# Antibody swaps against a DUF2283 protein

The target is a DUF2283 domain-containing protein from Methanobrevibacter: MISKTFKAETDYDYDLDIYSITSCEDFDFKRSLEIEEGIILDFDINDIPISIEILDISERLNLNKKQVQSSNAHMKVKSSKDILEVCITFYVKIQEREISETIDSKIVNSYNIPEMEYITV

Starting antibody Fv, with heavy and light chains each numbered sequentially: VH: QVQLQQSGPELVRPGVSVKISCKGSGYTSTDYSMHWVKQSHAESLEWIGVIYSVDGKTNYNQKFKDKATMTVDISSSTAYLELARLTSEDSAIYYCARIETGEEKSFYWGQGTLVTVSS VL: DIVMTQTPKFLLVSAGDKVTITCKASQSINRYITWYQQKPGQSPKLLIYYFYIRYTGVPDRFTGSGYGTDFTFTISTVQAEDLAVYFCQQSKKKPNTFGGGTKVEIK

The predicted pose of the binder on its target:
């Protein structure tokens, strides 16, 4: 299994309640895949995952928007022959504690993404 | 019936200040953002900044940081834009725009306030 | 600041024509783009936010698409009531800059 790690920035649109994780590397966008309703994974021209957008994030995590705004997140995308797996881990500070929440999804690898593992840092 | 009502037109001389109000009615939420936009002519919209009702925090366009001051009065559901030391370049229509971010996203614009700075 | 270059500046069309307006951002804004309609003598009205989501009550003839730096707004079958100036705005990075507008007139 080939594994790539890349630096990403997180962004939260407080008004729209949309959370995004975007690669800091240069890329040329090619296409998108909605892995669940309101969760969109984006790929570059080499079919490398480059960003993810999550609509209604505060509702999904059962957090208030201030907690989402102060959170950080990492994404892991694992492609196999038939399956694309996406795991997003949120680190949320509540008072002086940090807790984690995850969003996990599996879909058919309809784009035939090469067998790889992508991890954001 | 949700509505934003802005204060009326201002005709002022250079160097004075003006304070524009933007009063909301019919709203059920107190968690909103108020954006202010300047329209100098039909094809020129400029974002002045945003103020958040929940904590009063602001983010200003650097171009307007020394010109504009945004405030909000939650109890009266009224936002304010103060423009200082007016010049002819400040003559424009000024809009407030409210974004409510509850379970349903709602977007509202005030009717605009014309500010005319005479020389 | 992110510069939003909106084209064309002006369109004169017939009712029933397809209208296409583009905005190009000077750097990636992912999908954080909003489209407004401003009819003569009125305030701007939000039509589409987050590149493709139509606001409540907006007819389905209005659509948006794009990612990154290149965005398209389309009126599939323009109607006389669509006479307006149209603006894009990005919200990825403050200040939330607008495009220069497109005036659409119906002959």
């Amino acid at each position: 299994m080939i594994s790539k790690t890349f630096k990403a920035e997180t962004d939260y649109d407080y008004d729209l309640d949309i959370y995004s994780i975007t690669s800091c590397e240069d890329f040329d966008f090619k296409r998108s895949l909605e892995i669940e309703e309101g969760i969109i994974l984006d790929f570059d021209i080499n079919d490398i995952p480059i960003s993810i957008e999550i609509l209604d994030i505060s509702e999904r995590l059962n957090l208030n928007k201030k907690q989402v705004q102060s959170s950080n997140a990492h994404m892991k995308v694992k492609s196999s022959k038939d399956i694309l797996e996406v795991c997003i881990t949120f680190y949320v500070k509540i008072q002086e504690r940090e807790i984690s929440e995850t969003i996990d999804s599996k879909i058919v690898n309809s784009y035939n993404i090469p067998e790889m593992e992508y991890i954001t840092v | 019936q949700v509505q934003l009502q802005q204060s009326g037109p201002e005709l002022v001389r250079p160097g004075v200040s003006v304070k524009i109000s933007c009063k909301g009615s019919g709203y059920t939420s107190t968690d909103y953002s108020m954006h202010w936009v300047k329209q100098s002519h039909a094809e020129s919209l400029e974002w002045i900044g945003v103020i958040y009702s929940v904590d009063g925090k602001t983010n200003y366009n650097q171009k307007f940081k020394d010109k504009a001051t945004m405030t909000v009065d939650i109890s009266s559901s009224t936002a304010y834009l103060e423009l200082a030391r007016l010049t002819s370049e400040d003559s424009a229509i000024y809009y407030c725009a409210r974004i409510e971010t509850g379970e349903e996203k709602s977007f509202y614009w005030g009717q605009g306030t014309l500010v005319t700075v005479s020389s | 600041d992110i510069v939003m270059t909106q084209t064309p500046k002006f369109l004169l069309v017939s009712a029933g024509d397809k209208v296409t307006i583009t905005c190009k951002a000077s750097q990636s804004i992912n999908r954080y783009i909003t489209w407004y309609q401003q009819k003569p003598g009125q305030s701007p009205k939000l039509l589409i936010y987050y590149f493709y989501i139509r606001y409540t009550g907006v007819p389905d003839r209005f659509t948006g698409s794009g990612y990154g730096t290149d965005f398209t707004f389309t009126i599939s079958t323009v109607q006389a009531e669509d006479l307006a100036v149209y603006f894009c705005q990005q919200s990825k990075k403050k200040p939330n800059t607008f495009g220069g507008g497109t005036k659409v007139e119906i002959k």

All structures and binding effects described here come from computer prediction, not from experiment.

## Mutant 1

What does heavy D55S, in CDR-H2, do to the starting design?

Result: It is predicted to weaken binding greatly and is dropped. Heavy D55 forms a salt bridge with K66 on a target helix, while serine finds no lasting partner. Losing that charge pair is the likely cost.

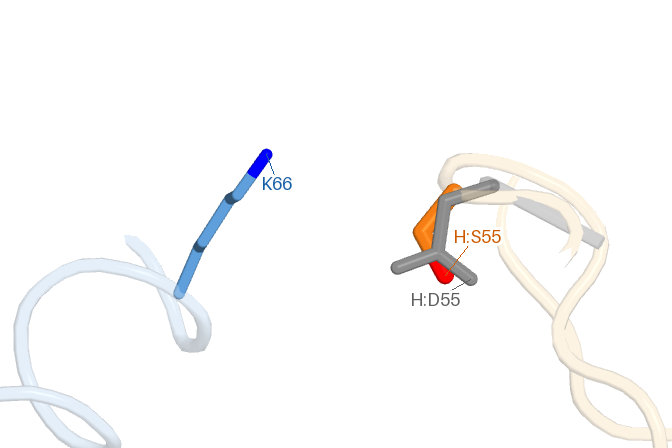
Heavy D55S with target K66, showing the old side chain in gray, the new in orange and the target in blue. Throughout, dashed lines are the polar contacts of just the one model drawn; the text goes by what most predictions agree on, which may be fewer bonds.

## Mutant 2

How does heavy K105R, in CDR-H3, fare?

Result: The predicted effect is neutral, so lysine stays. Arginine loses lysine's packing against target L16 but keeps the salt bridge to target D56 and the hydrogen bond to the L16 backbone. Either positive side chain seems to serve.

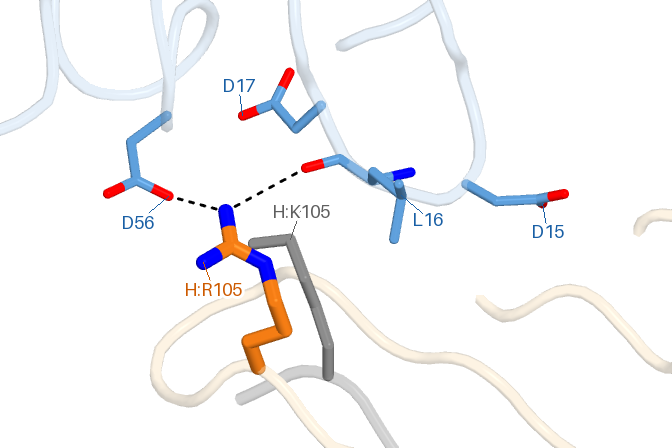
Heavy K105R with target D15, L16, D17 and D56.

## Mutant 3

What follows from combining heavy I99Y, light Y32L and light Y50D?

Result: The mutant scores level with the starting design and is set aside. Heavy 99 loses its contact with target D15, and light 32 its hydrogen bond to target S20. Light D50 still meets target I18 but gives up L55 and puts negative charge beside E53. The contacts do not explain this tolerance.

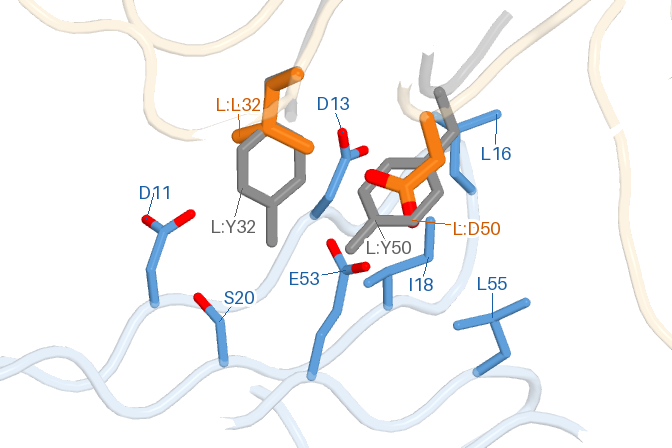
Light Y50D and Y32L with target D11, D13, I18, S20, E53 and L55.

## Mutant 4

What happens with heavy S33A, in CDR-H1?

Result: It comes out behind in the prediction and is discarded. Serine hydrogen-bonds to D15 in a target loop, whereas alanine only brushes it. The target's carboxylate apparently needs the hydroxyl as a donor.

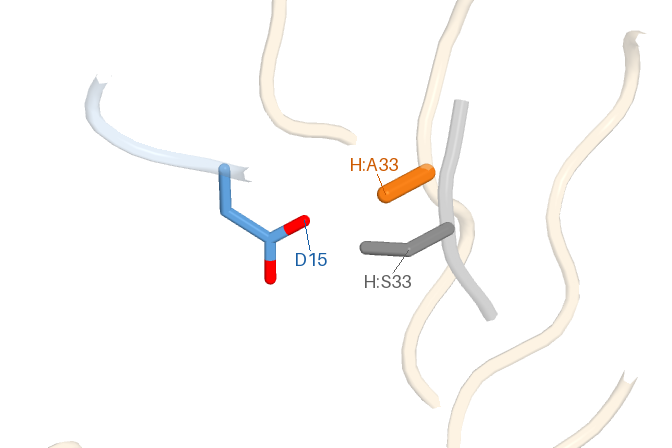
Heavy S33A with target D15.

## Mutant 5

And heavy S33D, at the same position?

Result: The predicted effect is strongly negative, so serine stays. The complex cannot be modelled reliably, leaving the new contacts unknown. Plausibly, aspartate both removes the donor and repels target D15.

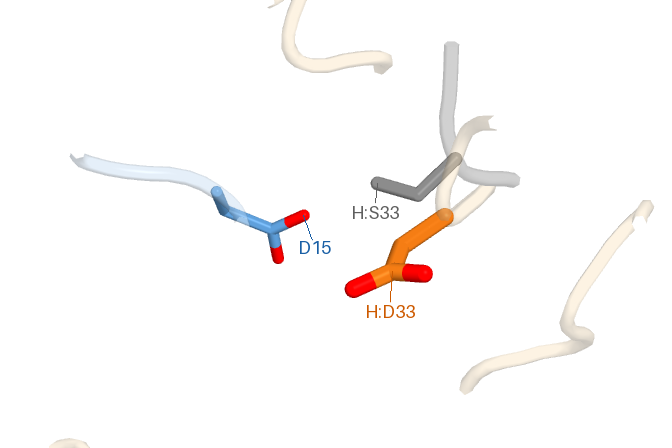
Heavy S33D with target D15.

## Mutant 6

How does heavy S33D behave alongside heavy I99F and K105S?

Result: The trio scores far below the starting design and is dropped. Again no trustworthy arrangement emerges. The original residues contact target D15, L16 and D56, but heavy S33D is very damaging alone, so the other swaps cannot be judged.

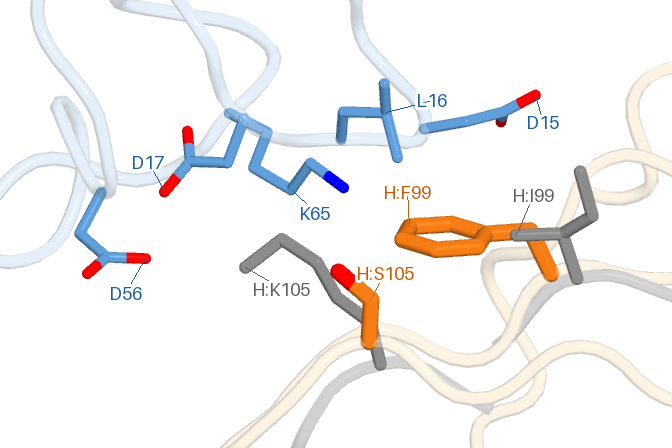
Heavy K105S and I99F with target D15, L16, D17, D56 and K65.

## Mutant 7

What do heavy M34E in CDR-H1 and heavy G102P and E103P in CDR-H3 do together?

Result: They are predicted to strengthen binding, and this mutant becomes the working design. None of the old residues holds a lasting contact, nor does heavy E34. Heavy P102 now rests against target E59 and K65, heavy P103 grazes E59, and heavy T101 adds backbone-mediated hydrogen bonds with target D15 and K65. Prolines may stiffen the loop, and removing heavy E103 may ease repulsion from target E59, but no swap can be credited separately.

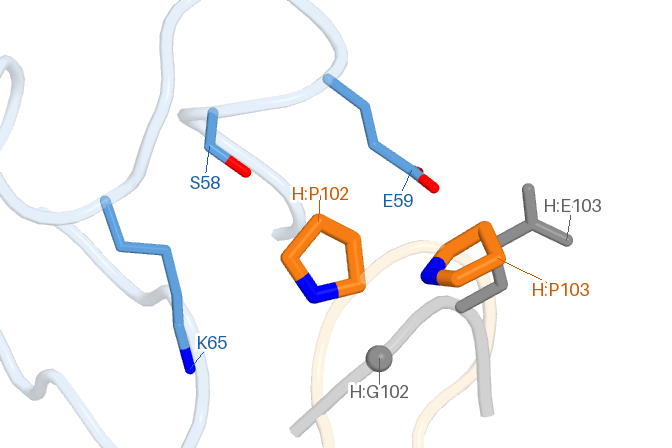
Heavy G102P and E103P with target S58, E59 and K65.

## Mutant 8

How does heavy P103K compare with the working design?

Result: The two tie in the prediction, and proline stays. Like proline, lysine only skims target E59. It forms no salt bridge, which may be why the complementary charge brings nothing.

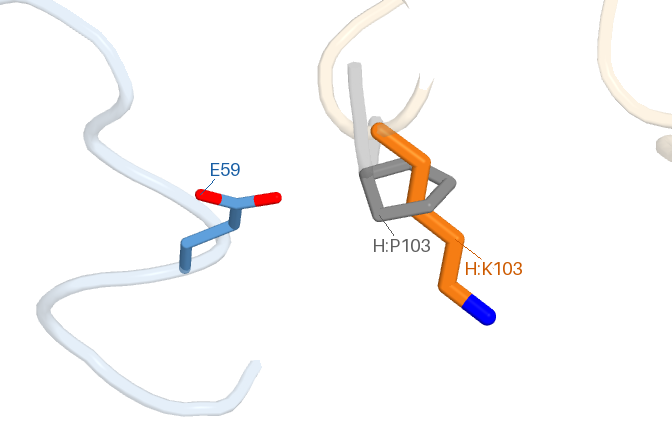
Heavy P103K with target E59.

## Mutant 9

What is the effect of light Y52F, in CDR-L2?

Result: Predicted binding is essentially unchanged, so tyrosine is retained. Tyrosine lightly touches target E34 and I40, and phenylalanine only I40. The hydroxyl appears to contribute little.

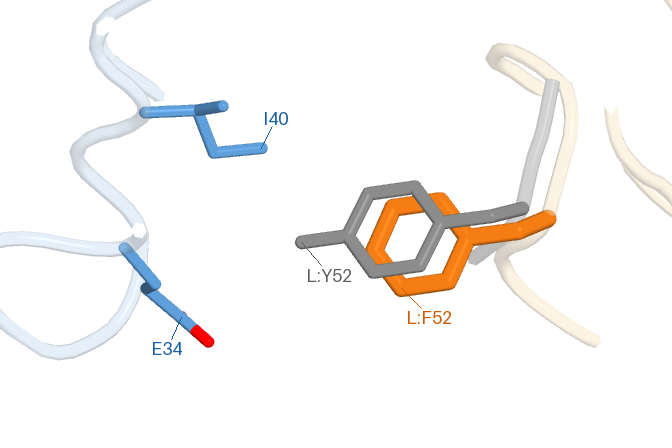
Light Y52F with target E34 and I40.

## Mutant 10

What if light Y52F is joined by heavy V54T and D55H?

Result: The mutant comes out far behind in the prediction and is abandoned. Heavy 54 trades packing against target K66 for a hydrogen bond to target Y14. Heavy H55 merely grazes Y14, losing the K66 salt bridge, and light F52 makes no lasting contact. Given mutant 1, the lost bridge is the leading suspect, though heavy V54T may contribute.

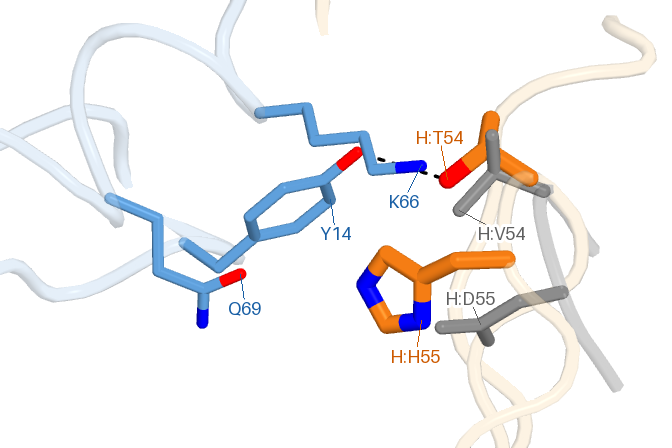
Heavy V54T and D55H with target Y14, K66 and Q69.

## Mutant 11

How does light Y32S, in CDR-L1, fare?

Result: The predicted effect is positive, making this the working design. Tyrosine hydrogen-bonds to target D11 and S20 and lies against D13, while serine keeps none of these contacts. However, light R31 gains packing with target E53, and light Y50 with target L16. Removing the ring may let these neighbors settle closer.

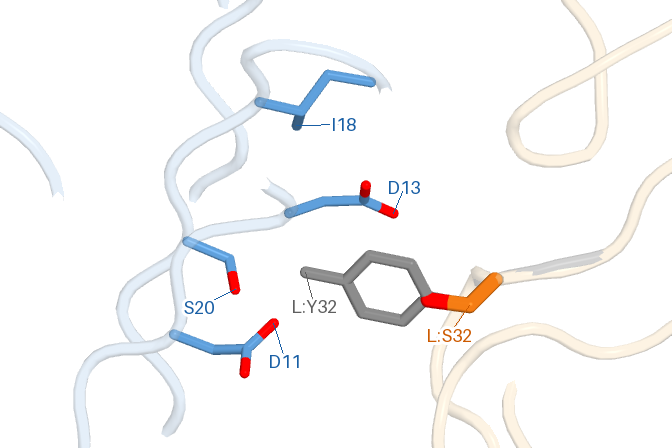
Light Y32S with target D11, D13, I18 and S20.

## Mutant 12

What comes of heavy S33I, heavy P103S and light Y52N together?

Result: They are predicted to weaken binding sharply and are dropped. Heavy I33 presses against target D15 without serine's hydrogen bond, heavy S103 stays peripheral, and light N52 loses tyrosine's packing against target I40. The antibody shifts, and heavy D31 loses its hold on target Y14. The missing donor fits mutants 4 and 5, but blame cannot be assigned to one swap.

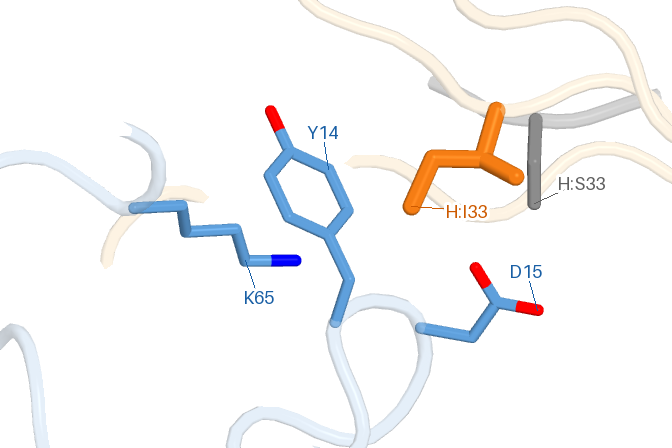
Heavy S33I with target Y14, D15 and K65.

## Mutant 13

What does heavy V54E, in CDR-H2, do?

Result: It scores below the working design, so valine stays. Valine sits loosely against target Y14 and K66, while glutamate only brushes Y14 and forms no bridge to K66. Heavy D31 loses its contacts with Y14, and heavy T101 its backbone hydrogen bond to target K65, suggesting that the added acid unsettles the surrounding fit.

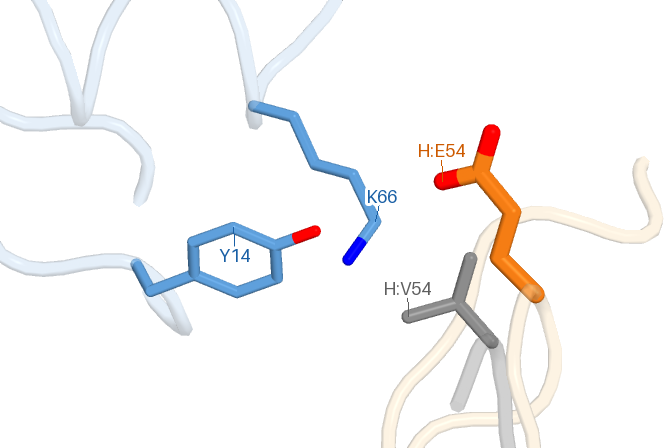
Heavy V54E with target Y14 and K66.

## Mutant 14

How does heavy P102K compare?

Result: The prediction shows no real difference, and proline is kept. Lysine gives up proline's packing against target E59 and K65 and just reaches target S58. That packing therefore seems dispensable.

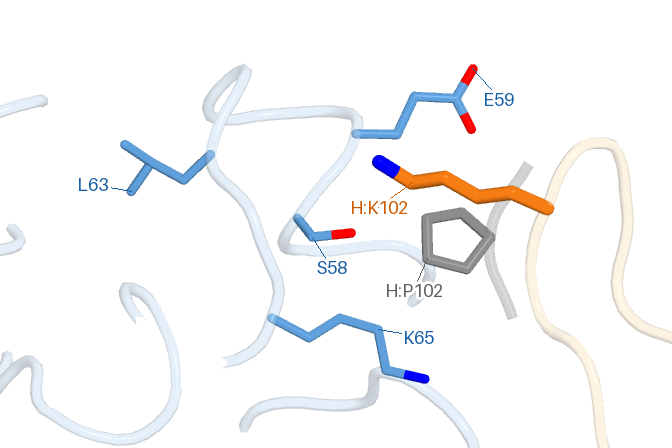
Heavy P102K with target S58, E59, L63 and K65.

## Mutant 15

What happens with light F51A, in CDR-L2?

Result: It comes out ahead in the prediction and becomes the working design. Neither side chain has a lasting contact with the target, so the effect is probably indirect. Neighboring light Y50 gains a hydrogen bond to target E53, while light Y67 loses one to target S51. The smaller residue may let the loop seat more favorably.

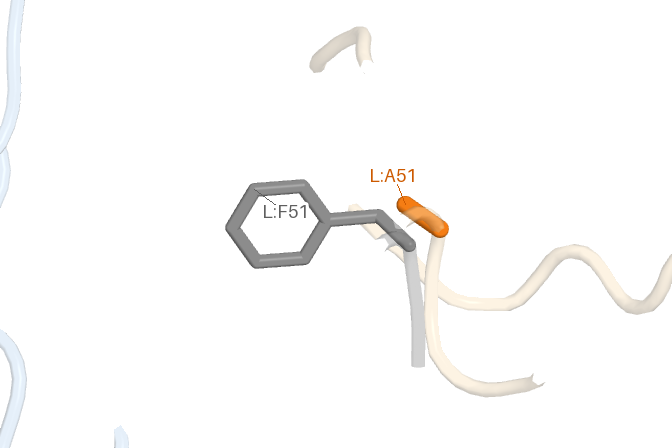
Light F51A, with no target residue close enough to draw.

## Mutant 16

What is the effect of heavy P103Y?

Result: It scores about even with the working design, so proline remains. Tyrosine lies more fully against target E59, but heavy P102 loses contact with target K65, and heavy K105 with target L16. Gains and losses may cancel.

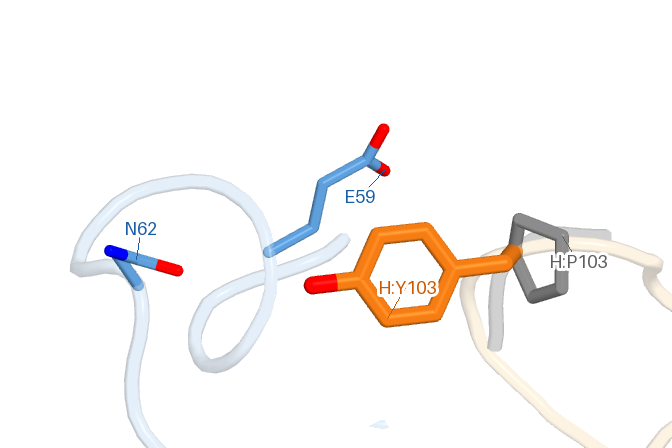
Heavy P103Y with target E59 and N62.

## What the target wants

The best design is mutant 15, carrying heavy M34E, G102P and E103P with light Y32S and F51A. It is predicted to bind far more strongly than the starting design.

Final sequence: VH: QVQLQQSGPELVRPGVSVKISCKGSGYTSTDYSEHWVKQSHAESLEWIGVIYSVDGKTNYNQKFKDKATMTVDISSSTAYLELARLTSEDSAIYYCARIETPPEKSFYWGQGTLVTVSS VL: DIVMTQTPKFLLVSAGDKVTITCKASQSINRSITWYQQKPGQSPKLLIYYAYIRYTGVPDRFTGSGYGTDFTFTISTVQAEDLAVYFCQQSKKKPNTFGGGTKVEIK

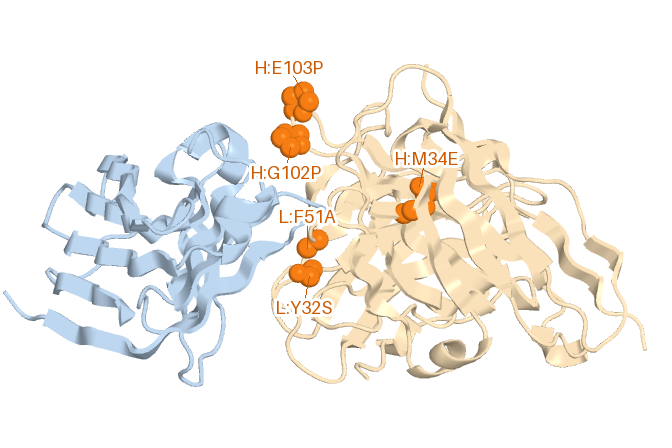
The final complex, with the target in pale blue, the antibody in pale orange and the changed side chains as orange spheres.

The predictions most clearly favor a small hydrogen-bond donor at heavy 33 for target D15 and an aspartate at heavy 55 for target K66. Lysine or arginine suits heavy 105, opposite target D56.

Heavy H35 and T101 also hydrogen-bond to target D15, and heavy F107 with light Y49 and Y50 surrounds target L16 with aromatic rings. Light R31 pairs with target D42 and E53. These contacts are modelled, but none of these residues is swapped alone.

The predictions prefer small side chains to the original rings at light 32 and 51, and tolerate several choices at heavy 102 and 103. They argue against an acid at heavy 33 or 54, removing the heavy 33 hydroxyl, and giving up the negative charge at heavy 55.